# Side-chain substitutions in a nanobody designed against a *Streptomyces* oxidoreductase

The target is an SDR family oxidoreductase from *Streptomyces*, possibly a single domain of it.

Target sequence: MTAPPLSGLRAVVTGGASGIGLAVARMLDAHGVAVAVLDRNADAVPGTLTALRADVGDDASVREAVGAAAATLGGIDILVNNAGIGAAGTVEDNPDDQWHDVLDVNVLGVVRTTRAALPPL

Starting nanobody, numbered sequentially along the chain: DVQLVESGGGLVQPGGSLRLSCAYSGSIPSIRFMDWYRQAPGKERELVAGIYVRSSNKADSTNYADSVKGRFTISRDSAKNTVYLQMNSLKPEDTAVYYCNAQLYRDGKQVSYWGQGTQVTVSS

The two are predicted to dock like this:
């Protein structure tokens, strides 16, 4: 089975304003995918991509941003869960709430985004 | 229908500190993102720091550009309808016009409101 053309598909990329997420978003765009980027730094996204401010650490933020992305794109075919944070520093210096924030963003953020994206398919 | 007024800019030597204020008013029942942006001469506007007002029982969420992490702190005083940017250890590279921005979702659309900007100059 050959891969179908991607043109006309609609994608949401979390953490898409920089790094790997931006590279993914640009690659999808180059293949004719309509892309919406969700990021806390959404203004850094190239002007040809839809960019929406979102905090994957908060369910209300994710629902609003994914809803706006779905409305803008006319639906969602692809979800790329790329948003994540790290904890810089040492084990003895980083407080537990910093580690909880890492897990909240990196693990629960995927859950929140996936949950919000399932209805628009 | 949202108004933003920045203040606190000025001239400061390298290593110095400034605190910017953004007073907001108007019909803002659903504002969730308040941000500081900056634009240096000849460069595009960039996000410096943002604050998201999370759901009840959660602390506000903050984020920072890599270039300012550890030096700048964004904070909010809801009683005064004001967002602050505390800028420490200032460098010449921080010279720019700083803008306050508020973002909210209305009718499935992201809407932005901008202040007039305040000049920060870091001069050796």
């Amino acid at each position: 089975m050959t891969a179908p053309p991607l043109s006309g598909l609609r994608a949401v990329v979390t953490g898409g304003a920089s790094g790997i997420g931006l590279a993914v978003a640009r690659m999808l765009d180059a293949h004719g995918v309509a892309v919406a980027v969700l990021d806390r730094n959404a203004d850094a996204v190239p002007g040809t991509l839809t960019a929406l401010r979102a905090d994957v650490g908060d369910d209300a933020s994710v629902r609003e941003a994914v809803g706006a992305a779905a409305a803008t794109l006319g639906g969602i075919d692809i979800l790329v869960n790329n948003a994540g944070i790290g904890a810089a520093g040492t084990v003895e210096d980083n407080p537990d709430d910093q580690w909880h924030d890492v897990l909240d963003v990196n693990v629960l953020g995927v859950v929140r985004t996936t949950r919000a994206a399932l209805p628009p398919l | 229908d949202v108004q933003l007024v920045e203040s606190g800019g000025g001239l400061v030597q390298p290593g110095g500190s400034l605190r910017l204020s953004c007073a907001y008013s108007g019909s803002i029942p659903s504002i969730r993102f308040m941000d500081w942006y900056r634009q240096a001469p000849g460069k595009e506007r960039e996000l410096v720091a943002g604050i998201y007002v999370r759901s009840s029982n959660k602390a506000d969420s903050t984020n920072y550009a890599d270039s300012v992490k550890g030096r700048f702190t964004i904070s909010r005083d809801s009683a005064k309808n004001t967002v602050y940017l505390q800028m420490n250890s200032l460098k010449p590279e921080d010279t720019a016009v700083y803008y306050c921005n508020a973002q909210l979702y209305r009718d499935g659309k992201q809407v932005s409101y901008w202040g007039q900007g305040t000049q920060v100059t870091v001069s050796s």

All structures and outcomes described here are computed predictions, not laboratory measurements.

## 1. Binder positions 54, 108 and 111

The first design has lysine in place of Arg54, alanine in place of Gly108 and isoleucine in place of Val111. Arg54, in CDR2, forms a salt bridge with target Asp55 and packs against target Asp58. In CDR3, Gly108 grazes target Ala68, while Val111 makes no lasting contact.

Predicted binding is improved, and this becomes the working design. Lys54 only brushes target Asp55, Gly57 and Asp58, Ala108 lightly touches target Gly67, Ala68 and Ala71, and Ile111 stays clear. These contacts do not explain the gain.

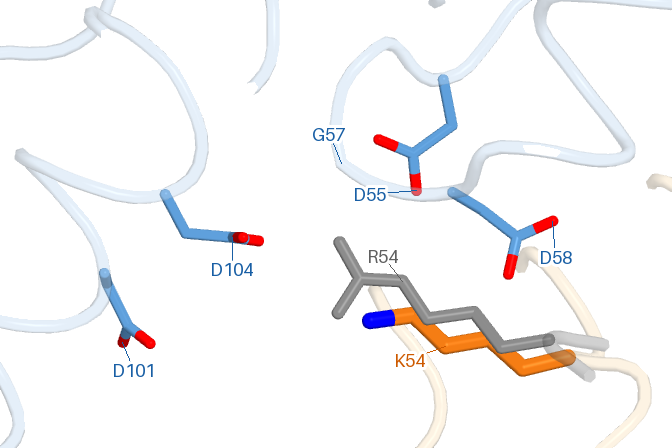
Lysine in place of Arg54 near target Asp55, Gly57 and Asp58, with the old side chain gray, the new one orange and target residues blue. These views use one predicted model apiece and draw its polar contacts as dashes; a bond that most other predictions lack is treated as absent in the text.

## 2. Binder position 110

Glutamate goes in place of Gln110, a CDR3 residue that rests on target Leu52 and hydrogen-bonds to the backbone of target Arg53.

The result is a large predicted loss, with no reliable binding pose, and the substitution is dropped. Glutamate resembles glutamine in shape but is charged and lacks the amide's hydrogen-bond donor, which this target strand may require.

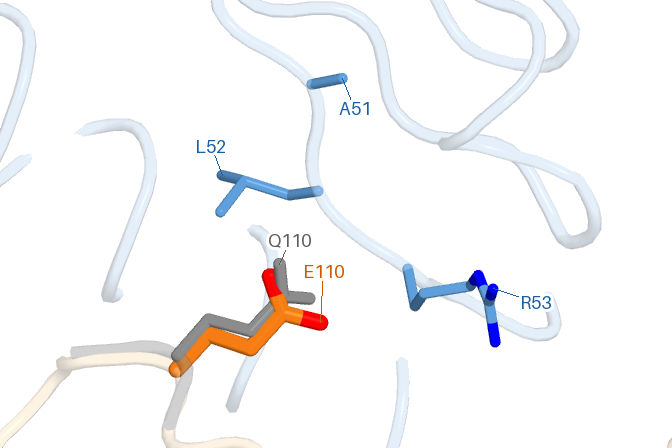
Glutamate in place of Gln110, beside target Ala51, Leu52 and Arg53.

## 3. Binder positions 31, 35 and 108

This design has proline in place of Ile31, lysine in place of Asp35 and methionine in place of Ala108. In CDR1, Ile31 has no steady contact, whereas Asp35 forms a salt bridge with target Arg53. Ala108 skims the target helix at Gly67, Ala68 and Ala71.

The set is expected to reduce affinity sharply and is discarded. No convincing complex emerges. Repulsion between Lys35 and target Arg53 is a plausible cause, although the other substitutions may contribute.

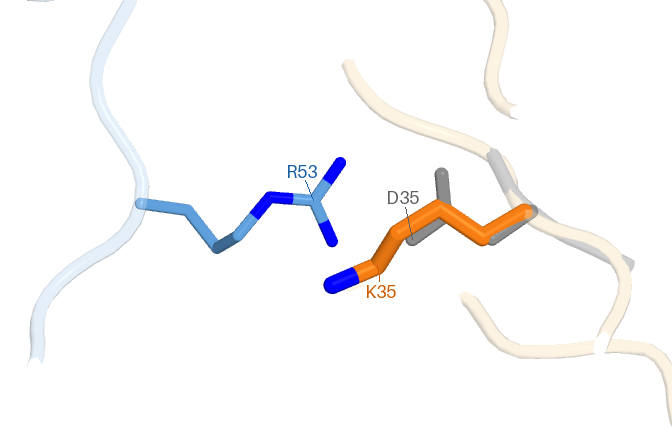
Lysine in place of Asp35, overlaid on the earlier pose beside target Arg53.

## 4. Binder positions 33, 35 and 105

Here aspartate is in place of Phe33, histidine in place of Asp35 and lysine in place of Tyr105. Phe33, in CDR1, lies against target Arg53 and Ala54, and Asp35 pairs with that arginine. Tyr105, in CDR3, hydrogen-bonds to the same arginine's backbone and covers target Glu64, Ala65 and Ala68.

The predicted effect is strongly negative, the pose is uncertain, and nothing is kept. Removing both rings and the salt bridge probably strips away too much of the support around target Arg53.

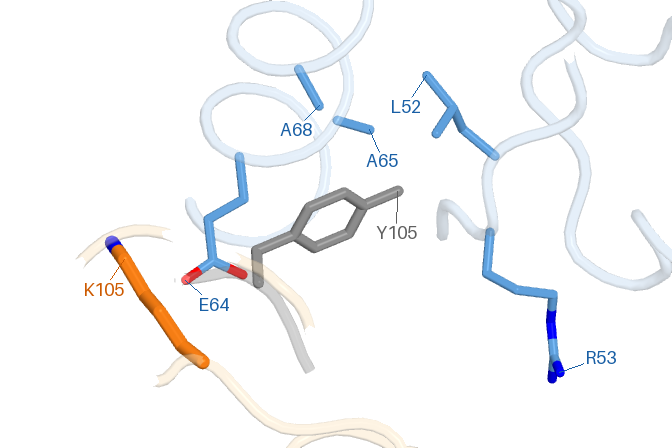
Lysine in place of Tyr105, overlaid on the earlier pose near target Arg53, Glu64, Ala65 and Ala68.

## 5. Binder position 108

Valine is tried in place of Ala108, which only just reaches target Gly67, Ala68 and Ala71.

Predicted binding is essentially unchanged, so the working design keeps alanine. Val108 does pack against target Gly67 and Ala71, but these small helix residues may offer too shallow a surface to reward the extra bulk.

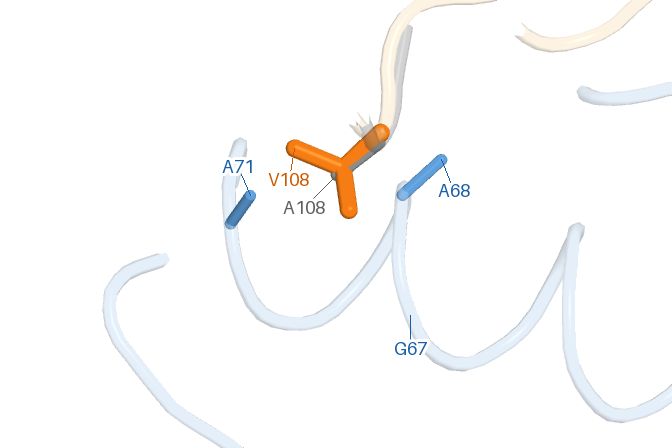
Valine in place of Ala108, facing target Gly67, Ala68 and Ala71.

## 6. Binder position 35

The only substitution is tyrosine in place of Asp35, the salt-bridge partner of target Arg53.

It is predicted to diminish binding severely, leaving no dependable pose, and aspartate stays. A bulky neutral ring cannot balance the arginine's charge, which suggests that this site needs a compact acid.

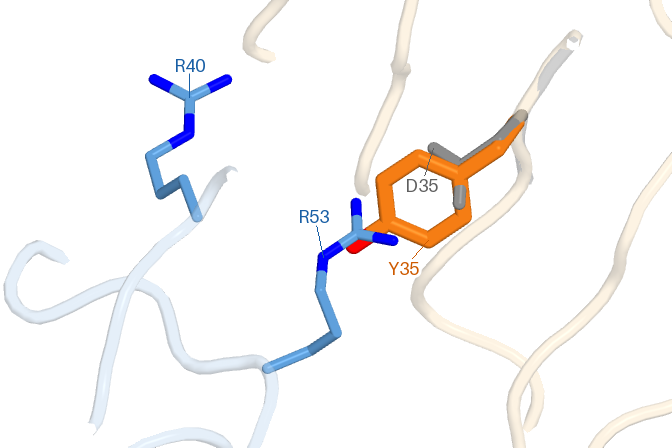
Tyrosine in place of Asp35, overlaid on the earlier pose near target Arg40 and Arg53.

## 7. Binder positions 31, 33 and 52

This design has leucine in place of Ile31, isoleucine in place of Phe33 and tryptophan in place of Tyr52. Ile31 has no regular partner, and Phe33 sits on target Arg53 and Ala54. Tyr52, in CDR2, packs against target Asp55, Asp58 and Ser61 and hydrogen-bonds to that Asp58.

A large predicted loss follows, without a credible complex, and the set is rejected. Branched isoleucine may be a poor stand-in for a flat ring, or tryptophan may crowd the target loop.

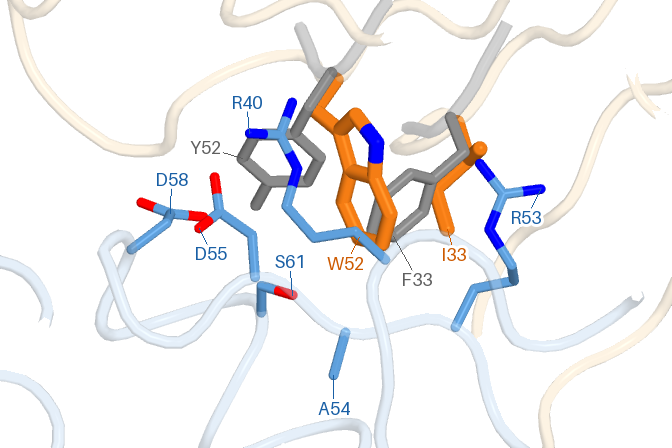
Tryptophan in place of Tyr52 and isoleucine in place of Phe33, near target Arg53, Ala54, Asp55, Asp58 and Ser61.

## 8. Binder position 33

Glutamine alone goes in place of Phe33, whose ring contacts target Arg53 and Ala54.

Predicted binding is greatly reduced, and the nanobody cannot be placed with confidence. Phenylalanine is retained. A flexible polar side chain probably cannot supply the broad face that an aromatic ring presents to arginine and alanine.

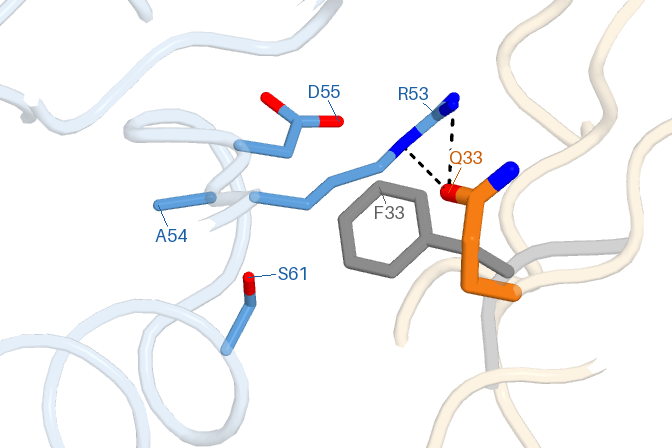
Glutamine in place of Phe33, near target Arg53, Ala54 and Asp55.

## 9. Binder positions 52, 103 and 105

The substitutions are arginine in place of Tyr52, glutamate in place of Gln103 and leucine in place of Tyr105. Tyr52 contacts target Asp55, Asp58 and Ser61, and Gln103, in CDR3, leans on target Arg53. Tyr105 spans that arginine's backbone and the neighboring target helix.

The predicted effect is heavily negative, with no settled pose, so the working design stands. Leucine cannot reproduce the hydroxyl or reach of Tyr105, which may matter, but the three effects cannot be separated.

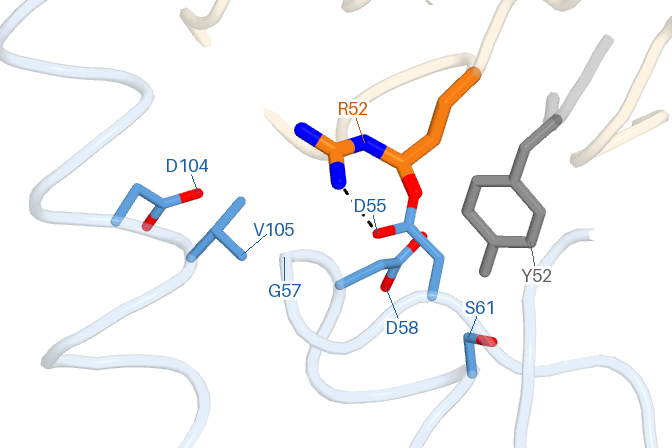
Arginine in place of Tyr52, near target Asp55, Asp58 and Ser61.

## 10. Binder positions 33 and 52

This design carries arginine in place of Phe33 and phenylalanine in place of Tyr52. Phe33 rests on target Arg53 and Ala54, while Tyr52 hydrogen-bonds to target Asp58 and packs nearby.

The pair is expected to reduce affinity greatly and is set aside. The pose is unresolved. Arg33 would put a positive charge beside target Arg53, a likelier problem than the missing hydroxyl at position 52, though neither is tested alone.

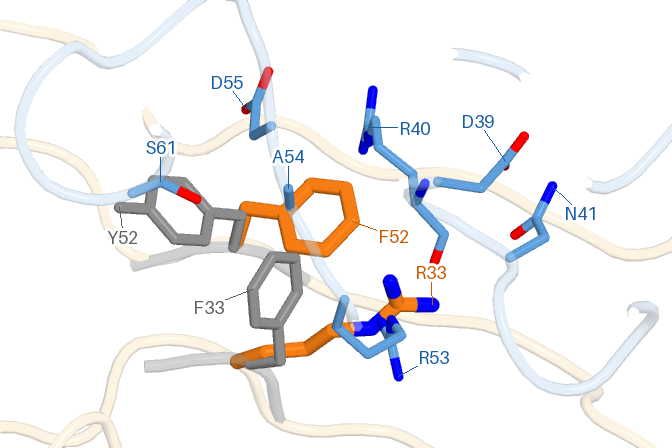
Phenylalanine in place of Tyr52 and arginine in place of Phe33, overlaid on the earlier pose near target Arg40, Arg53, Asp55 and Ser61.

## 11. Binder positions 35 and 105

Threonine goes in place of Asp35 and glycine in place of Tyr105. The aspartate engages the side chain of target Arg53, and the tyrosine engages its backbone along with target Glu64, Ala65 and Ala68.

Predicted binding is drastically reduced, no trustworthy pose remains, and both are discarded. Threonine has no charge and glycine no side chain, so the nanobody presumably loses its hold on both parts of the arginine.

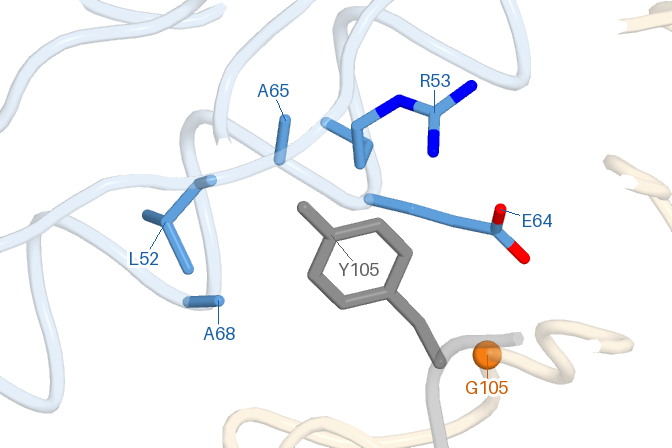
Glycine in place of Tyr105, overlaid on the earlier pose near target Arg53, Glu64, Ala65 and Ala68.

## 12. Binder positions 50 and 103

This design has methionine in place of Gly50 and glutamate in place of Gln103. Gly50, in CDR2, makes no steady contact, and Gln103 packs against target Arg53.

The pair is predicted to boost binding and enters the working design. Met50 reaches target Arg40, and Glu103 forms a salt bridge with target Arg53. Added packing and better charge pairing could each account for the gain. Glu103 also appears in design 9, whose predicted loss may therefore stem from its other substitutions.

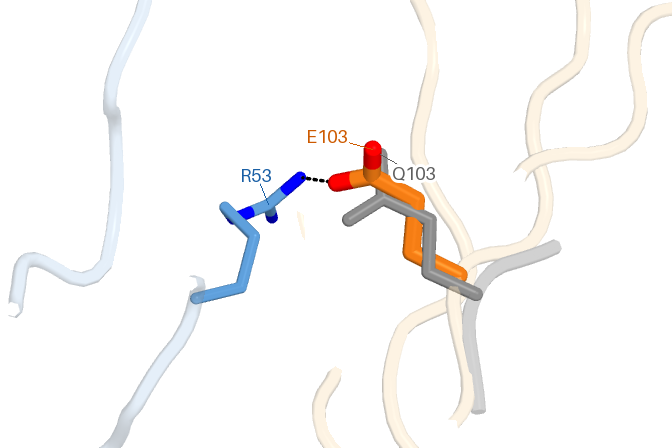
Glutamate in place of Gln103, beside target Arg53.

## 13. Binder position 33

Leucine is put in place of Phe33, which lies over target Arg53 and Ala54.

The predicted loss is large, with no well-defined complex, and phenylalanine remains. Since leucine is also nonpolar, hydrophobicity alone seems insufficient. As with glutamine, the missing feature is probably the flat aromatic ring.

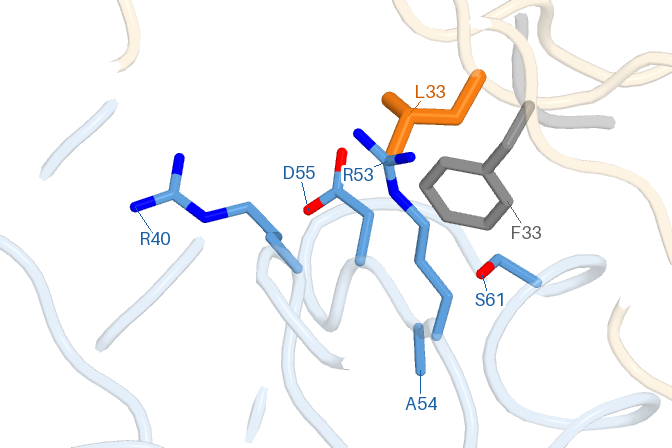
Leucine in place of Phe33, near target Arg40, Arg53, Ala54 and Asp55.

## 14. Binder positions 35 and 103

Glutamate goes in place of Asp35 and arginine in place of Glu103. Both existing acids form salt bridges with target Arg53.

The predicted effect is markedly negative, the pose is indeterminate, and neither is adopted. Arg103 would be expected to repel the target arginine. Glu35 keeps its charge but may be too long, a possibility this pair cannot test.

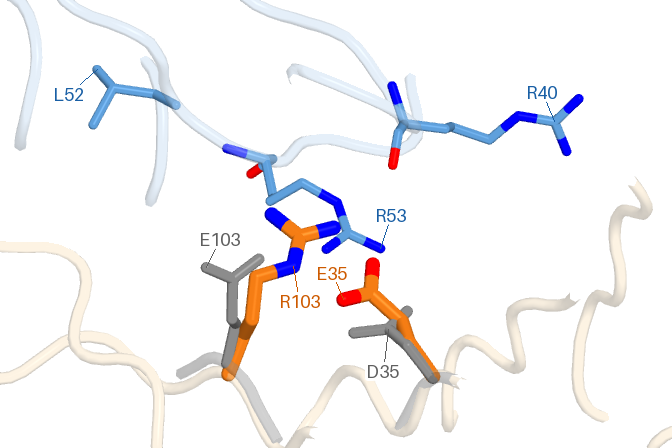
Arginine in place of Glu103 and glutamate in place of Asp35, overlaid on the earlier pose near target Arg40, Leu52 and Arg53.

## 15. Binder positions 103 and 108

This design has alanine in place of Glu103 and tyrosine in place of Ala108. Glu103 pairs with target Arg53, and Ala108 brushes target Gly67, Ala68 and Ala71.

Predicted binding is reduced, so the working design is left as it is. Ala103 makes no lasting contact, Tyr108 packs on target Gly67 and Ala71, and the binder's framework Tyr37 gains a hydrogen bond to target Arg53. The lost salt bridge probably outweighs these additions, consistent with extra packing bringing no predicted benefit in design 5.

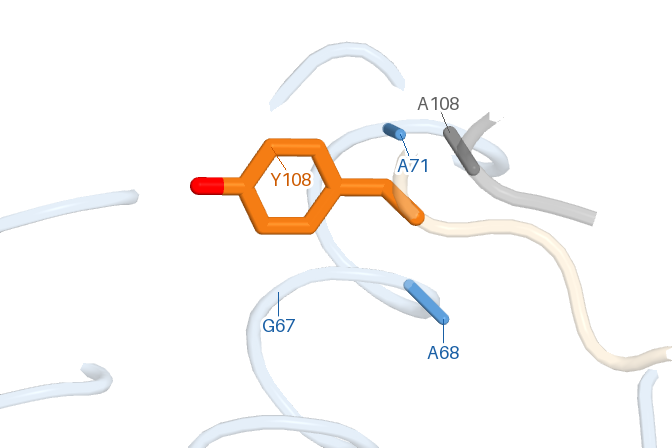
Tyrosine in place of Ala108, facing target Gly67, Ala68 and Ala71.

## 16. Binder position 52

Alanine goes in place of Tyr52, which at this stage packs against target Asp58 and Ser61, hydrogen-bonding to the former and to the latter's backbone.

The substitution is expected to enhance affinity and joins the working design. Ala52 packs on target Asp55, which also gains contact with binder Phe33 and a salt bridge with binder Lys54. Binder Arg32 now rests on target Ser61, although binder Gln110 loses its packing against target Arg53. Removing the ring seems to let neighboring residues settle closer to the target loop.

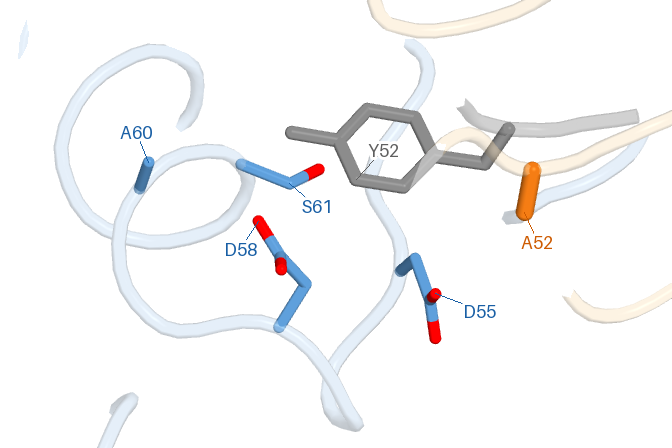
Alanine in place of Tyr52, near target Asp55, Asp58 and Ser61.

## 17. Binder positions 33, 54 and 105

This design has methionine in place of Phe33, leucine in place of Lys54 and lysine in place of Tyr105. Phe33 now contacts target Arg40, Arg53, Ala54 and Asp55, and Lys54 pairs with that aspartate. Tyr105 packs on target Leu52, Glu64, Ala65 and Ala68 and hydrogen-bonds to the backbone of target Arg53.

A steep predicted loss results, with no secure pose, and the set is dropped. Losing the Phe33 ring could suffice, judging from designs 8 and 13, but the other substitutions also remove contacts.

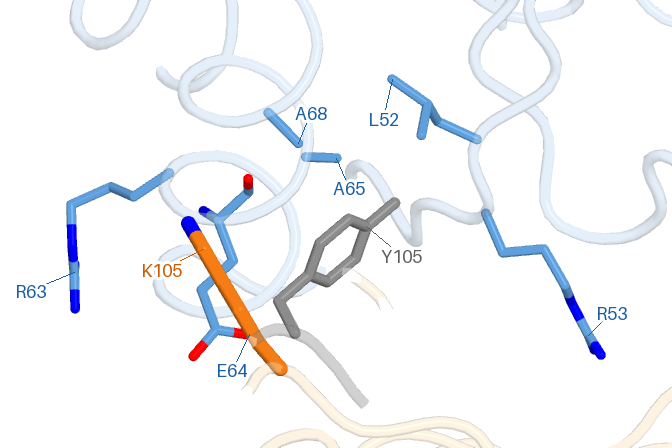
Lysine in place of Tyr105, overlaid on the earlier pose near target Leu52, Arg53, Glu64, Ala65 and Ala68.

## The final design and what the target favors

Design 16 is the best overall, carrying Met50, Ala52, Lys54, Glu103, Ala108 and Ile111. It shows a large predicted gain over the starting nanobody, and its interface is modelled with moderate confidence.

Final sequence: DVQLVESGGGLVQPGGSLRLSCAYSGSIPSIRFMDWYRQAPGKERELVAMIAVKSSNKADSTNYADSVKGRFTISRDSAKNTVYLQMNSLKPEDTAVYYCNAELYRDAKQISYWGQGTQVTVSS

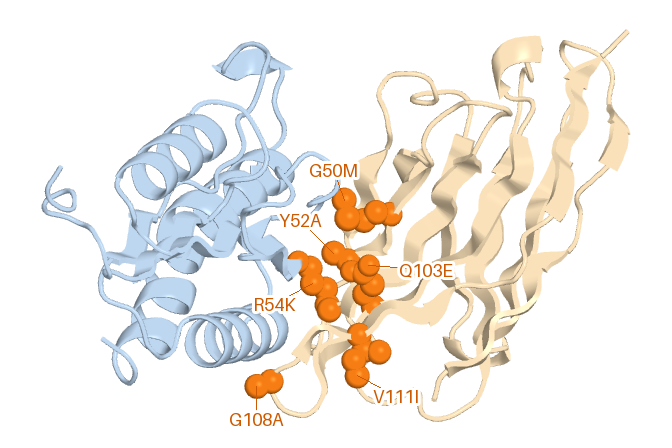
The final complex, with the target pale blue, the binder pale orange and side chains that differ from the start as orange spheres.

The predictions favor a binder organized around target Arg53. Acids at binder positions 35 and 103 pair with its side chain, Phe33 lays a ring against it, and Tyr105 and Gln110 hydrogen-bond to its backbone. Single substitutions support keeping Phe33, Asp35 and the neutral amide of Gln110. The case for Glu103 and Tyr105 is less direct, since they change only alongside other residues.

At the target's acidic loop, the predictions favor a small residue at binder position 52, with Lys54 pairing with target Asp55 and Ser55 hydrogen-bonding to target Asp58. Binder Met50 packs on target Arg40 and binder Arg32 pairs with target Glu64, though their individual contributions are untested.

Added bulk at binder position 108 brings no predicted benefit. The changes to avoid are those that appear to weaken the arrangement around target Arg53: placing positive charge beside it, removing its acidic partners, charging position 110, or giving up the aromatic ring at position 33 and probably at 105.